The target is Repressor protein CI, a DNA-binding protein that represses transcription. Its binding site spans helices and connecting loops, with many charged and polar side chains. The starting binder, a 94-residue minibinder, meets it with strands and loops. None of these binders has been made or tested; all structures and outcomes are computed.

Target sequence: MTNKISFAMRLKKLREQKKLNQTELANLLEVSNGSISKWERGDRQPDYETLERIADIFNVTIDYLLGRSDAKYKSDDSQMSFSTPQEALSFILKQEMVADFGGYDLENMSDDEIMEMADDIADMLKIISRKHK

Starting binder: SLEDAYDVYVDKMTNADGNVVANVTLFDKEDDDVYITYEFTKAPDGTLSAAVRTSEPPLNVFTDLPVDVSLFADLPDMSEEDLAALAFKLLAAQ

In silico complex, binder last:
Amino acid sequence: MTNKISFAMRLKKLREQKKLNQTELANLLEVSNGSISKWERGDRQPDYETLERIADIFNVTIDYLLGRSDAKYKSDDSQMSFSTPQEALSFILKQEMVADFGGYDLENMSDDEIMEMADDIADMLKIISRKHK
Amino acid sequence: SLEDAYDVYVDKMTNADGNVVANVTLFDKEDDDVYITYEFTKAPDGTLSAAVRTSEPPLNVFTDLPVDVSLFADLPDMSEEDLAALAFKLLAAQ
């Protein structure tokens, strides 16, 4: 199992994206700086309570942290309503299933087509999410 | 040798305040709950500082380390190998 390595890589990336050094993150989590180093080295994984706190600090799912999913953010039905084509396009590009659609030319789609595709994908995800809660 | 007793982890980044911060953690190979961390900092104004802590409580309290700061004057350009060597030099001097 490579959960420790996936967690190590994702934790370091998230920490650096927020411009936190290891000591600053350790203080936020109320853990030792040595714990941060062991986690980022891939030697250990925190307990579930600490994983929940990390997920909350970085606003990501535990499954993302553990490398079980590439979807960073929790599915949220209210968050699947899009205000602009740029929002919709960003959502579409983040979906793992877009690579499987084949033949879609997102660069040549109109704004209305992009909005419609995003709404369709969001509806499909809501159906899947309700079945697996 | 001293280096043979430890596993080393080096992290260097620029934090939100613009400080270049390098943490070099030396884990005891036989018990990685026993460690020493050296923290080297270069502030945006060029101020250099060093601090150390061990795995002993209290949590995350670093002690200022009186060291010749010229040893890490070029902190932004120092490699992980350079930083590890510096940490072991400081450990040997205690």
């Amino acid at each position: 199992m490579t959960n420790k390595i996936s967690f190590a890589m994702r934790l370091k990336k998230l920490r650096e994206q927020k411009k936190l050094n290891q000591t600053e993150l350790a203080n936020l989590l109320e853990v030792s700086n040595g714990s941060i180093s062991k986690w980022e080295r891939g030697d250990r994984q925190p307990d579930y309570e600490t994983l929940e706190r990390i997920a909350d600090i970085f606003n990501v799912t535990i499954d993302y942290l553990l490398g079980r999913s590439d979807a960073k953010y929790k599915s949220d039905d209210s968050q699947m309503s899009f205000s602009t084509p740029q929002e919709a396009l960003s959502f579409i590009l983040k979906q793992e299933m877009v690579a499987d659609f084949g033949g879609y030319d997102l660069e040549n789609m109109s704004d209305d087509e992009i909005m419609e595709m995003a709404d369709d994908i969001a509806d499909m995800l809501k159906i899947i999410s309700r079945k697996h809660k | 040798s001293l280096e043979d007793a430890y596993d080393v982890y080096v992290d260097k980044m620029t934090n939100a305040d613009g400080n270049v911060v390098a943490n070099v953690t030396l884990f005891d190979k036989e018990d990685d709950d026993v460690y020493i961390t050296y923290e080297f900092t270069k502030a945006p104004d060029g101020t250099l500082s060093a601090a150390v802590r061990t795995s002993e409580p209290p949590l995350n309290v670093f002690t200022d380390l009186p060291v010749d700061v010229s040893l890490f004057a070029d902190l932004p350009d120092m490699s992980e190998e350079d930083l590890a060597a510096l940490a072991f030099k400081l450990l040997a001097a205690q």

## N15E

Binder N15, on the first strand, hydrogen-bonds to target E24. How does N15E stack up against the starting design, the running best for now?

Far behind it in predicted binding, with no reliable pose. The new glutamate probably repels E24.

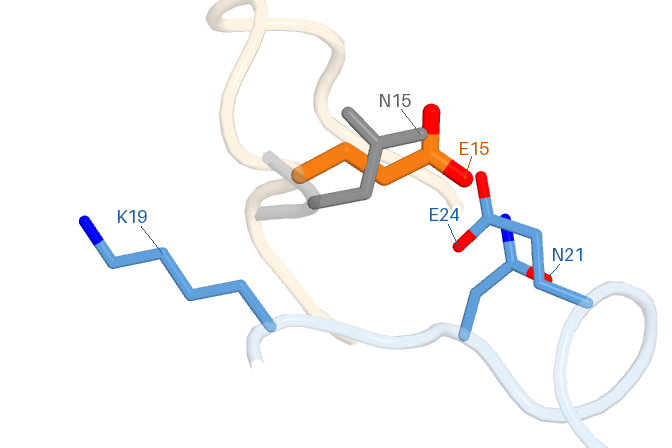
N15E, overlaid on the earlier pose near target K19, N21 and E24, with the old side chain gray, the new one orange and target residues blue. The close-ups each come from a single predicted structure, whose polar contacts are dashed; the description keeps to bonds found in a majority of the models.

## Y9D

Binder Y9, on the same strand, packs against target S37, E40 and R41. Is predicted binding lower or higher after Y9D?

Higher, and this variant becomes the running best. Aspartate still touches S37 and R41 and adds hydrogen bonds to target Q22 and S37. A short polar group seems to suit this spot better than a ring.

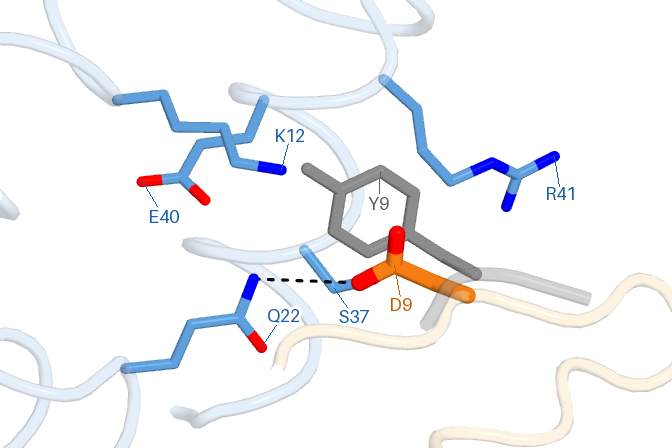
Y9D with target K12, Q22, S37, E40 and R41.

## R53K

Binder R53, on the fourth strand, rests against target N33 and hydrogen-bonds to it. How does the R53K variant bind compared with the running best?

Much more weakly, by prediction, and no dependable pose emerges. Lysine keeps the charge, so arginine's flat end may matter more than its charge.

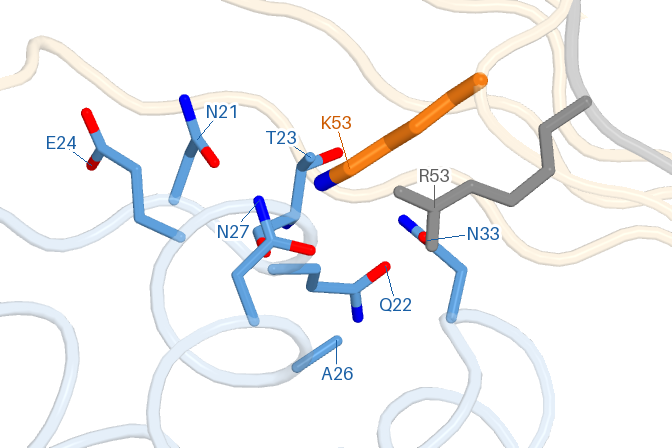
R53K, overlaid on the earlier pose near target N21 to E24, A26, N27 and N33.

## D11P and F62I

Binder D11, on the first strand, forms salt bridges with target K12 and R15, touches Q22 and lies near acidic E16 and E40. Binder F62, in a loop, touches target T23 and N33. Which binds more tightly, the variant with D11P and F62I or the running best?

The running best is predicted to, by a wide margin. Proline touches only Q22, isoleucine makes no lasting contact, and binder D9 and N23 each lose a hydrogen bond. The missing salt bridges are a likely cause, though either mutation could contribute.

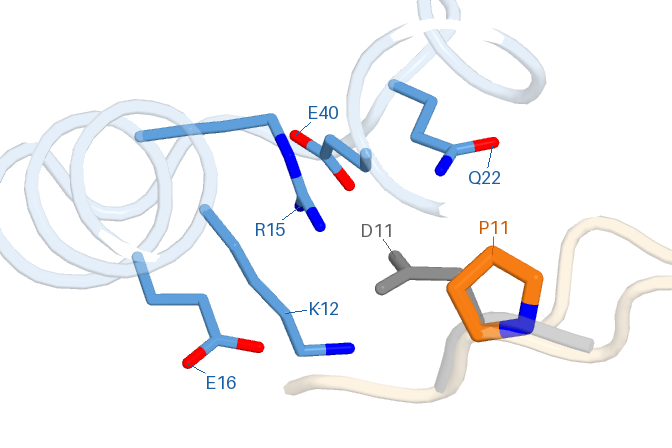
D11P with target K12, R15, E16, Q22 and E40.

## D11T and N15H

Binder D11 pairs with target K12 and R15, and binder N15 with target E24. Where does a variant with D11T and N15H stand against the running best?

Well behind it in modelled binding, without a trustworthy pose. Threonine cannot form salt bridges, and histidine may fit poorly beside E24, but their effects cannot be separated.

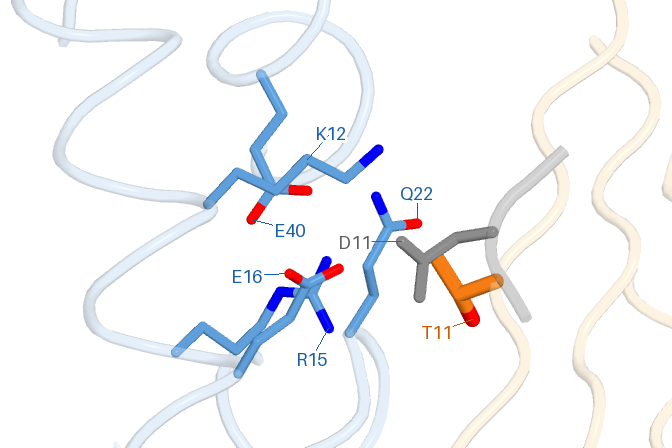
D11T with target K12, R15, E16, Q22 and E40.

## D11G

D11G alone removes the binder side chain that bridges target K12 and R15. Does predicted binding fall or rise?

It falls sharply, and the pose is uncertain. Glycine offers no charge and may also loosen the strand.

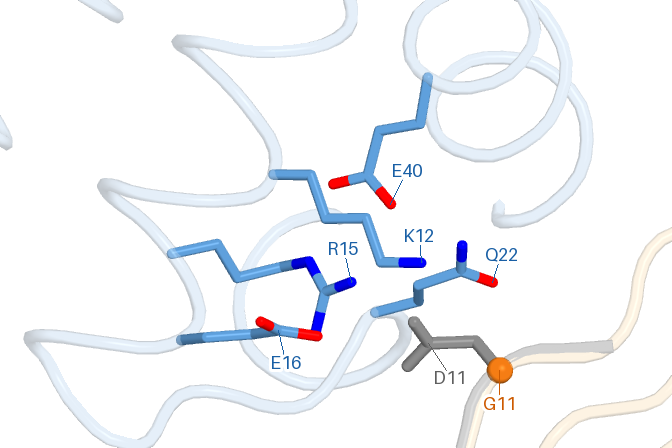
D11G with target K12, R15, E16, Q22 and E40.

## E39V

Binder E39, on the third strand, hydrogen-bonds to target T23. How does the E39V variant bind relative to the running best?

It is expected to bind far more weakly. The binder takes a different pose, in which valine has no stable target contact. The lost hydrogen bond may have helped orient it.

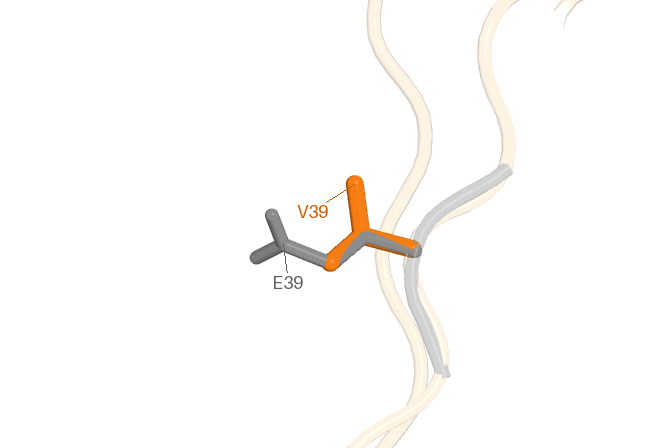
E39V, with the old binder overlaid on the new pose and no target residue near enough to draw.

## M13K

Binder M13, on the first strand, lies against target K19, L20 and N21. Which is the tighter binder, the M13K variant or the running best?

The running best, by a large predicted margin; the variant has no convincing pose. Lysine probably puts an unwelcome charge on a nonpolar contact near target K19.

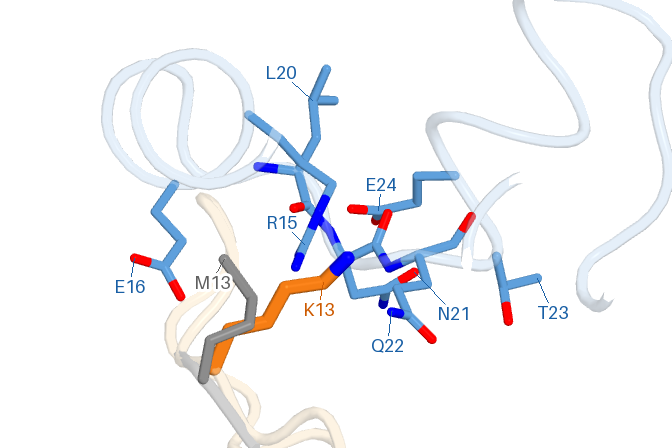
M13K, overlaid on the earlier pose near target R15, E16 and L20 to E24.

## D33E

Binder D33, in a loop, forms salt bridges with target K38 and R44. How does D33E measure up to the running best?

Roughly level in predicted binding, so the mutation is not kept. Glutamate makes both bridges too, and the flexible partners presumably accommodate its extra length.

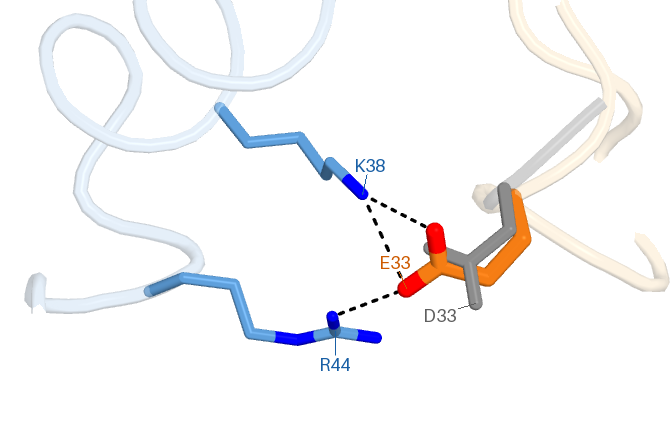
D33E with target K38 and R44.

## D11Q

D11Q puts a neutral amide where the binder pairs with target K12 and R15. Is computed binding lower or higher?

Lower. Glutamine touches Q22 but forms neither salt bridge, and binder D9 loses its hydrogen bond to Q22. New bonds from binder Y35 and T37 to target N33 apparently cannot compensate. With the other substitutions here, this suggests that position 11 needs its negative charge.

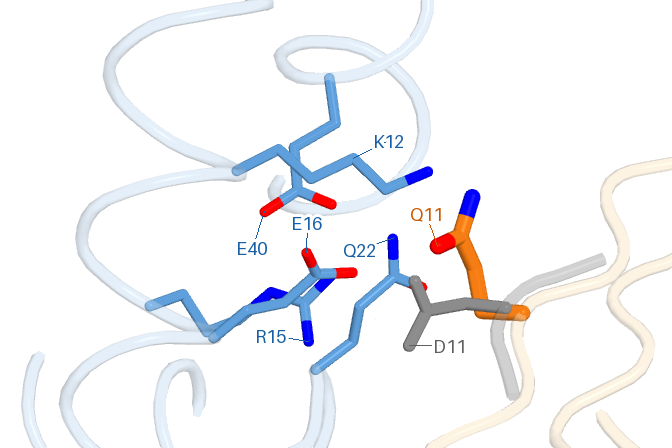
D11Q with target K12, R15, E16, Q22 and E40.

## D9E and F27W

Binder D9 hydrogen-bonds to target Q22 and S37, while binder F27, on the second strand, covers target G34, S37 and K38. How does a variant with D9E and F27W bind compared with the running best?

Far more weakly, the prediction says. Glutamate loses the Q22 bond and brings its charge near target E40. Tryptophan keeps the old contacts and also reaches target R41. Repulsion or added bulk could be responsible; neither mutation is tried alone.

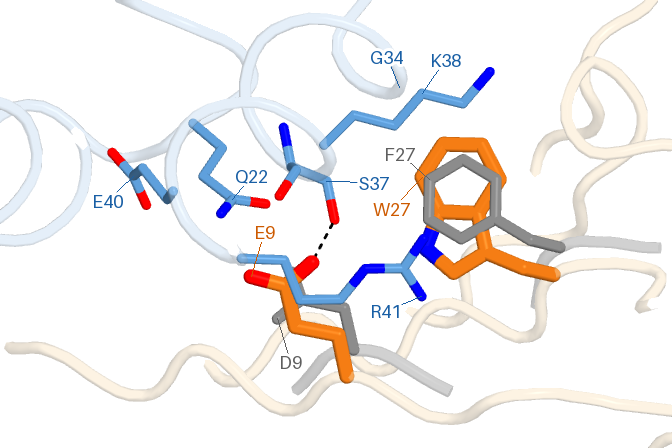
F27W and D9E with target Q22, G34, S37, K38, E40 and R41.

## F27A

F27A shrinks the binder ring that lies over target G34, S37 and K38 to a methyl group. Which holds the target more tightly, this variant or the running best?

The running best is predicted to be much tighter, and the variant finds no reliable pose. Alanine is probably too small to cover the helix surface left open by G34.

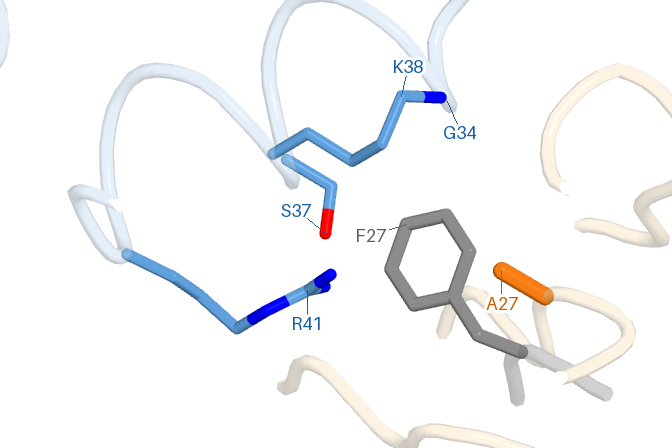
F27A with target G34, S37, K38 and R41.

## A16I

Binder A16, in a loop, shares a backbone hydrogen bond with target K19. How does A16I stack up against the running best?

Ahead of it in predicted binding, so it takes over, with Y9D retained. Isoleucine keeps the backbone bond and packs against K19, plausibly along the lysine's hydrocarbon stem. Other changes may contribute: binder Y35 and T37 gain hydrogen bonds to target N33, and Y35 another to the G34 backbone, while binder V21 and F62 each lose a contact.

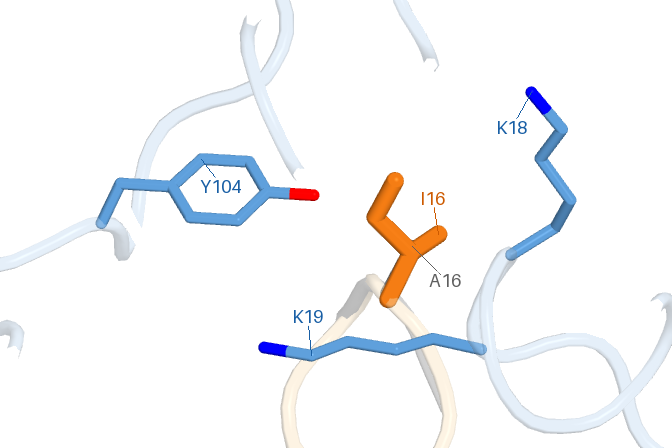
A16I, with the old binder overlaid on the new pose, near target K18, K19 and Y104.

## N15R and F62W

Binder N15 hydrogen-bonds to target E24, and binder F62 rests on target T23. Is predicted binding lower or higher after N15R and F62W?

Much lower. Yet arginine forms a salt bridge with E24, and tryptophan still touches T23. The contacts do not explain the loss, which cannot be assigned to either mutation.

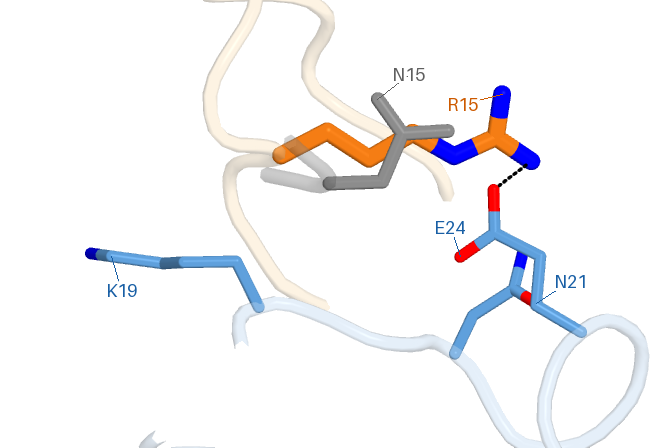
N15R with target K19, N21 and E24.

## R53F and S70D

Binder R53 hydrogen-bonds to target N33, while binder S70, in a helix, has no consistent target contact. How does a variant with R53F and S70D bind relative to the running best?

More tightly, by prediction, and it becomes the new running best. Phenylalanine only grazes N33 and aspartate makes no lasting contact, so the interface offers no clear explanation, and neither mutation can take the credit alone. Given the lysine result, position 53 may prefer a flat side chain, with the hydrogen bond dispensable.

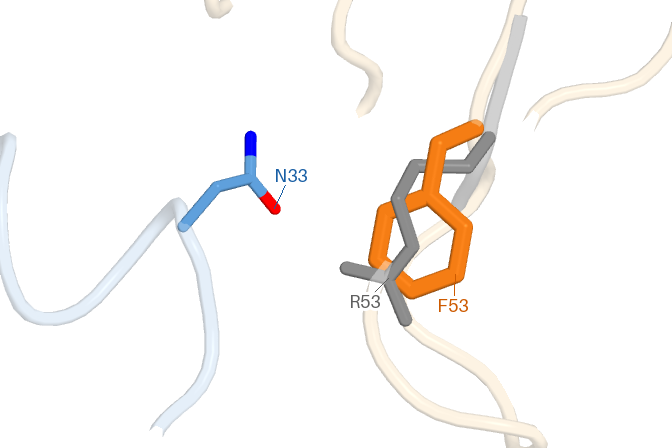
R53F with target N33.

## Y35I

Binder Y35, on the third strand, packs against target N33 and G34, hydrogen-bonding to N33 and the G34 backbone. Which binds more tightly, the Y35I variant or the running best?

The running best, with a large predicted lead. Isoleucine touches target G34 and K38 but makes neither hydrogen bond. Binder F27 also loses contact with G34, and binder D9 its bond to Q22. Tyrosine's ring and hydroxyl probably help seat this part of the interface.

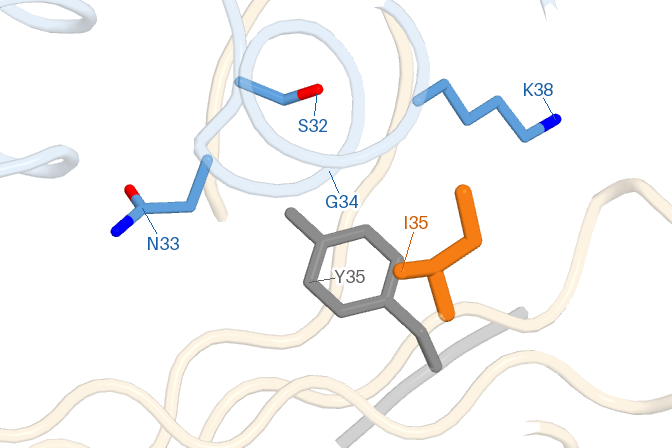
Y35I with target S32, N33, G34 and K38.

## What the target asks of a binder

The overall best design carries Y9D, A16I, R53F and S70D. It is predicted to bind far better than the start, with a confidently modelled interface.

Final binder: SLEDAYDVDVDKMTNIDGNVVANVTLFDKEDDDVYITYEFTKAPDGTLSAAVFTSEPPLNVFTDLPVDVDLFADLPDMSEEDLAALAFKLLAAQ

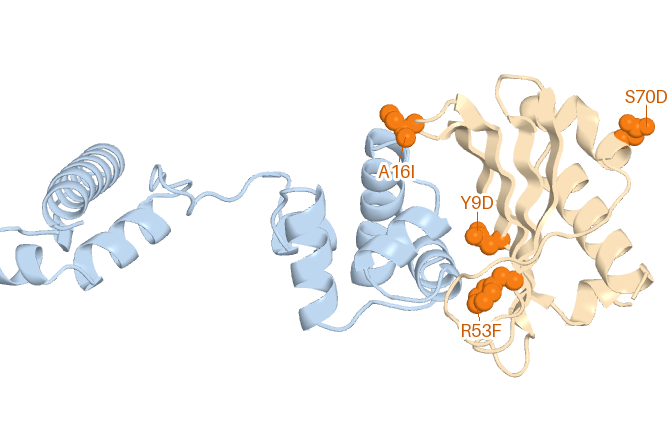
The final complex, with the target pale blue, the binder pale orange and side chains that differ from the start as orange spheres.

The predictions favor acidic binder residues facing the target's basic patches: D11 at K12 and R15, and D32 with either acid at position 33 near K38 and R44. Aspartate also suits binder position 9, where it hydrogen-bonds to target Q22 and S37.

They favor nonpolar packing by binder M13 and I16 around target K19, and aromatic cover from binder F27 and Y35 over target G34. Binder N15 is best kept facing target E24, and E39 is worth retaining, though its bond to T23 is absent from the final model. F53 and D70 are supported only as a pair.

The changes to avoid, by these predictions, are removing the charge at binder position 11, placing an acid at 15 or a lysine at 13 or 53, putting valine at 39, and replacing the rings at 27 or 35 with smaller aliphatic side chains.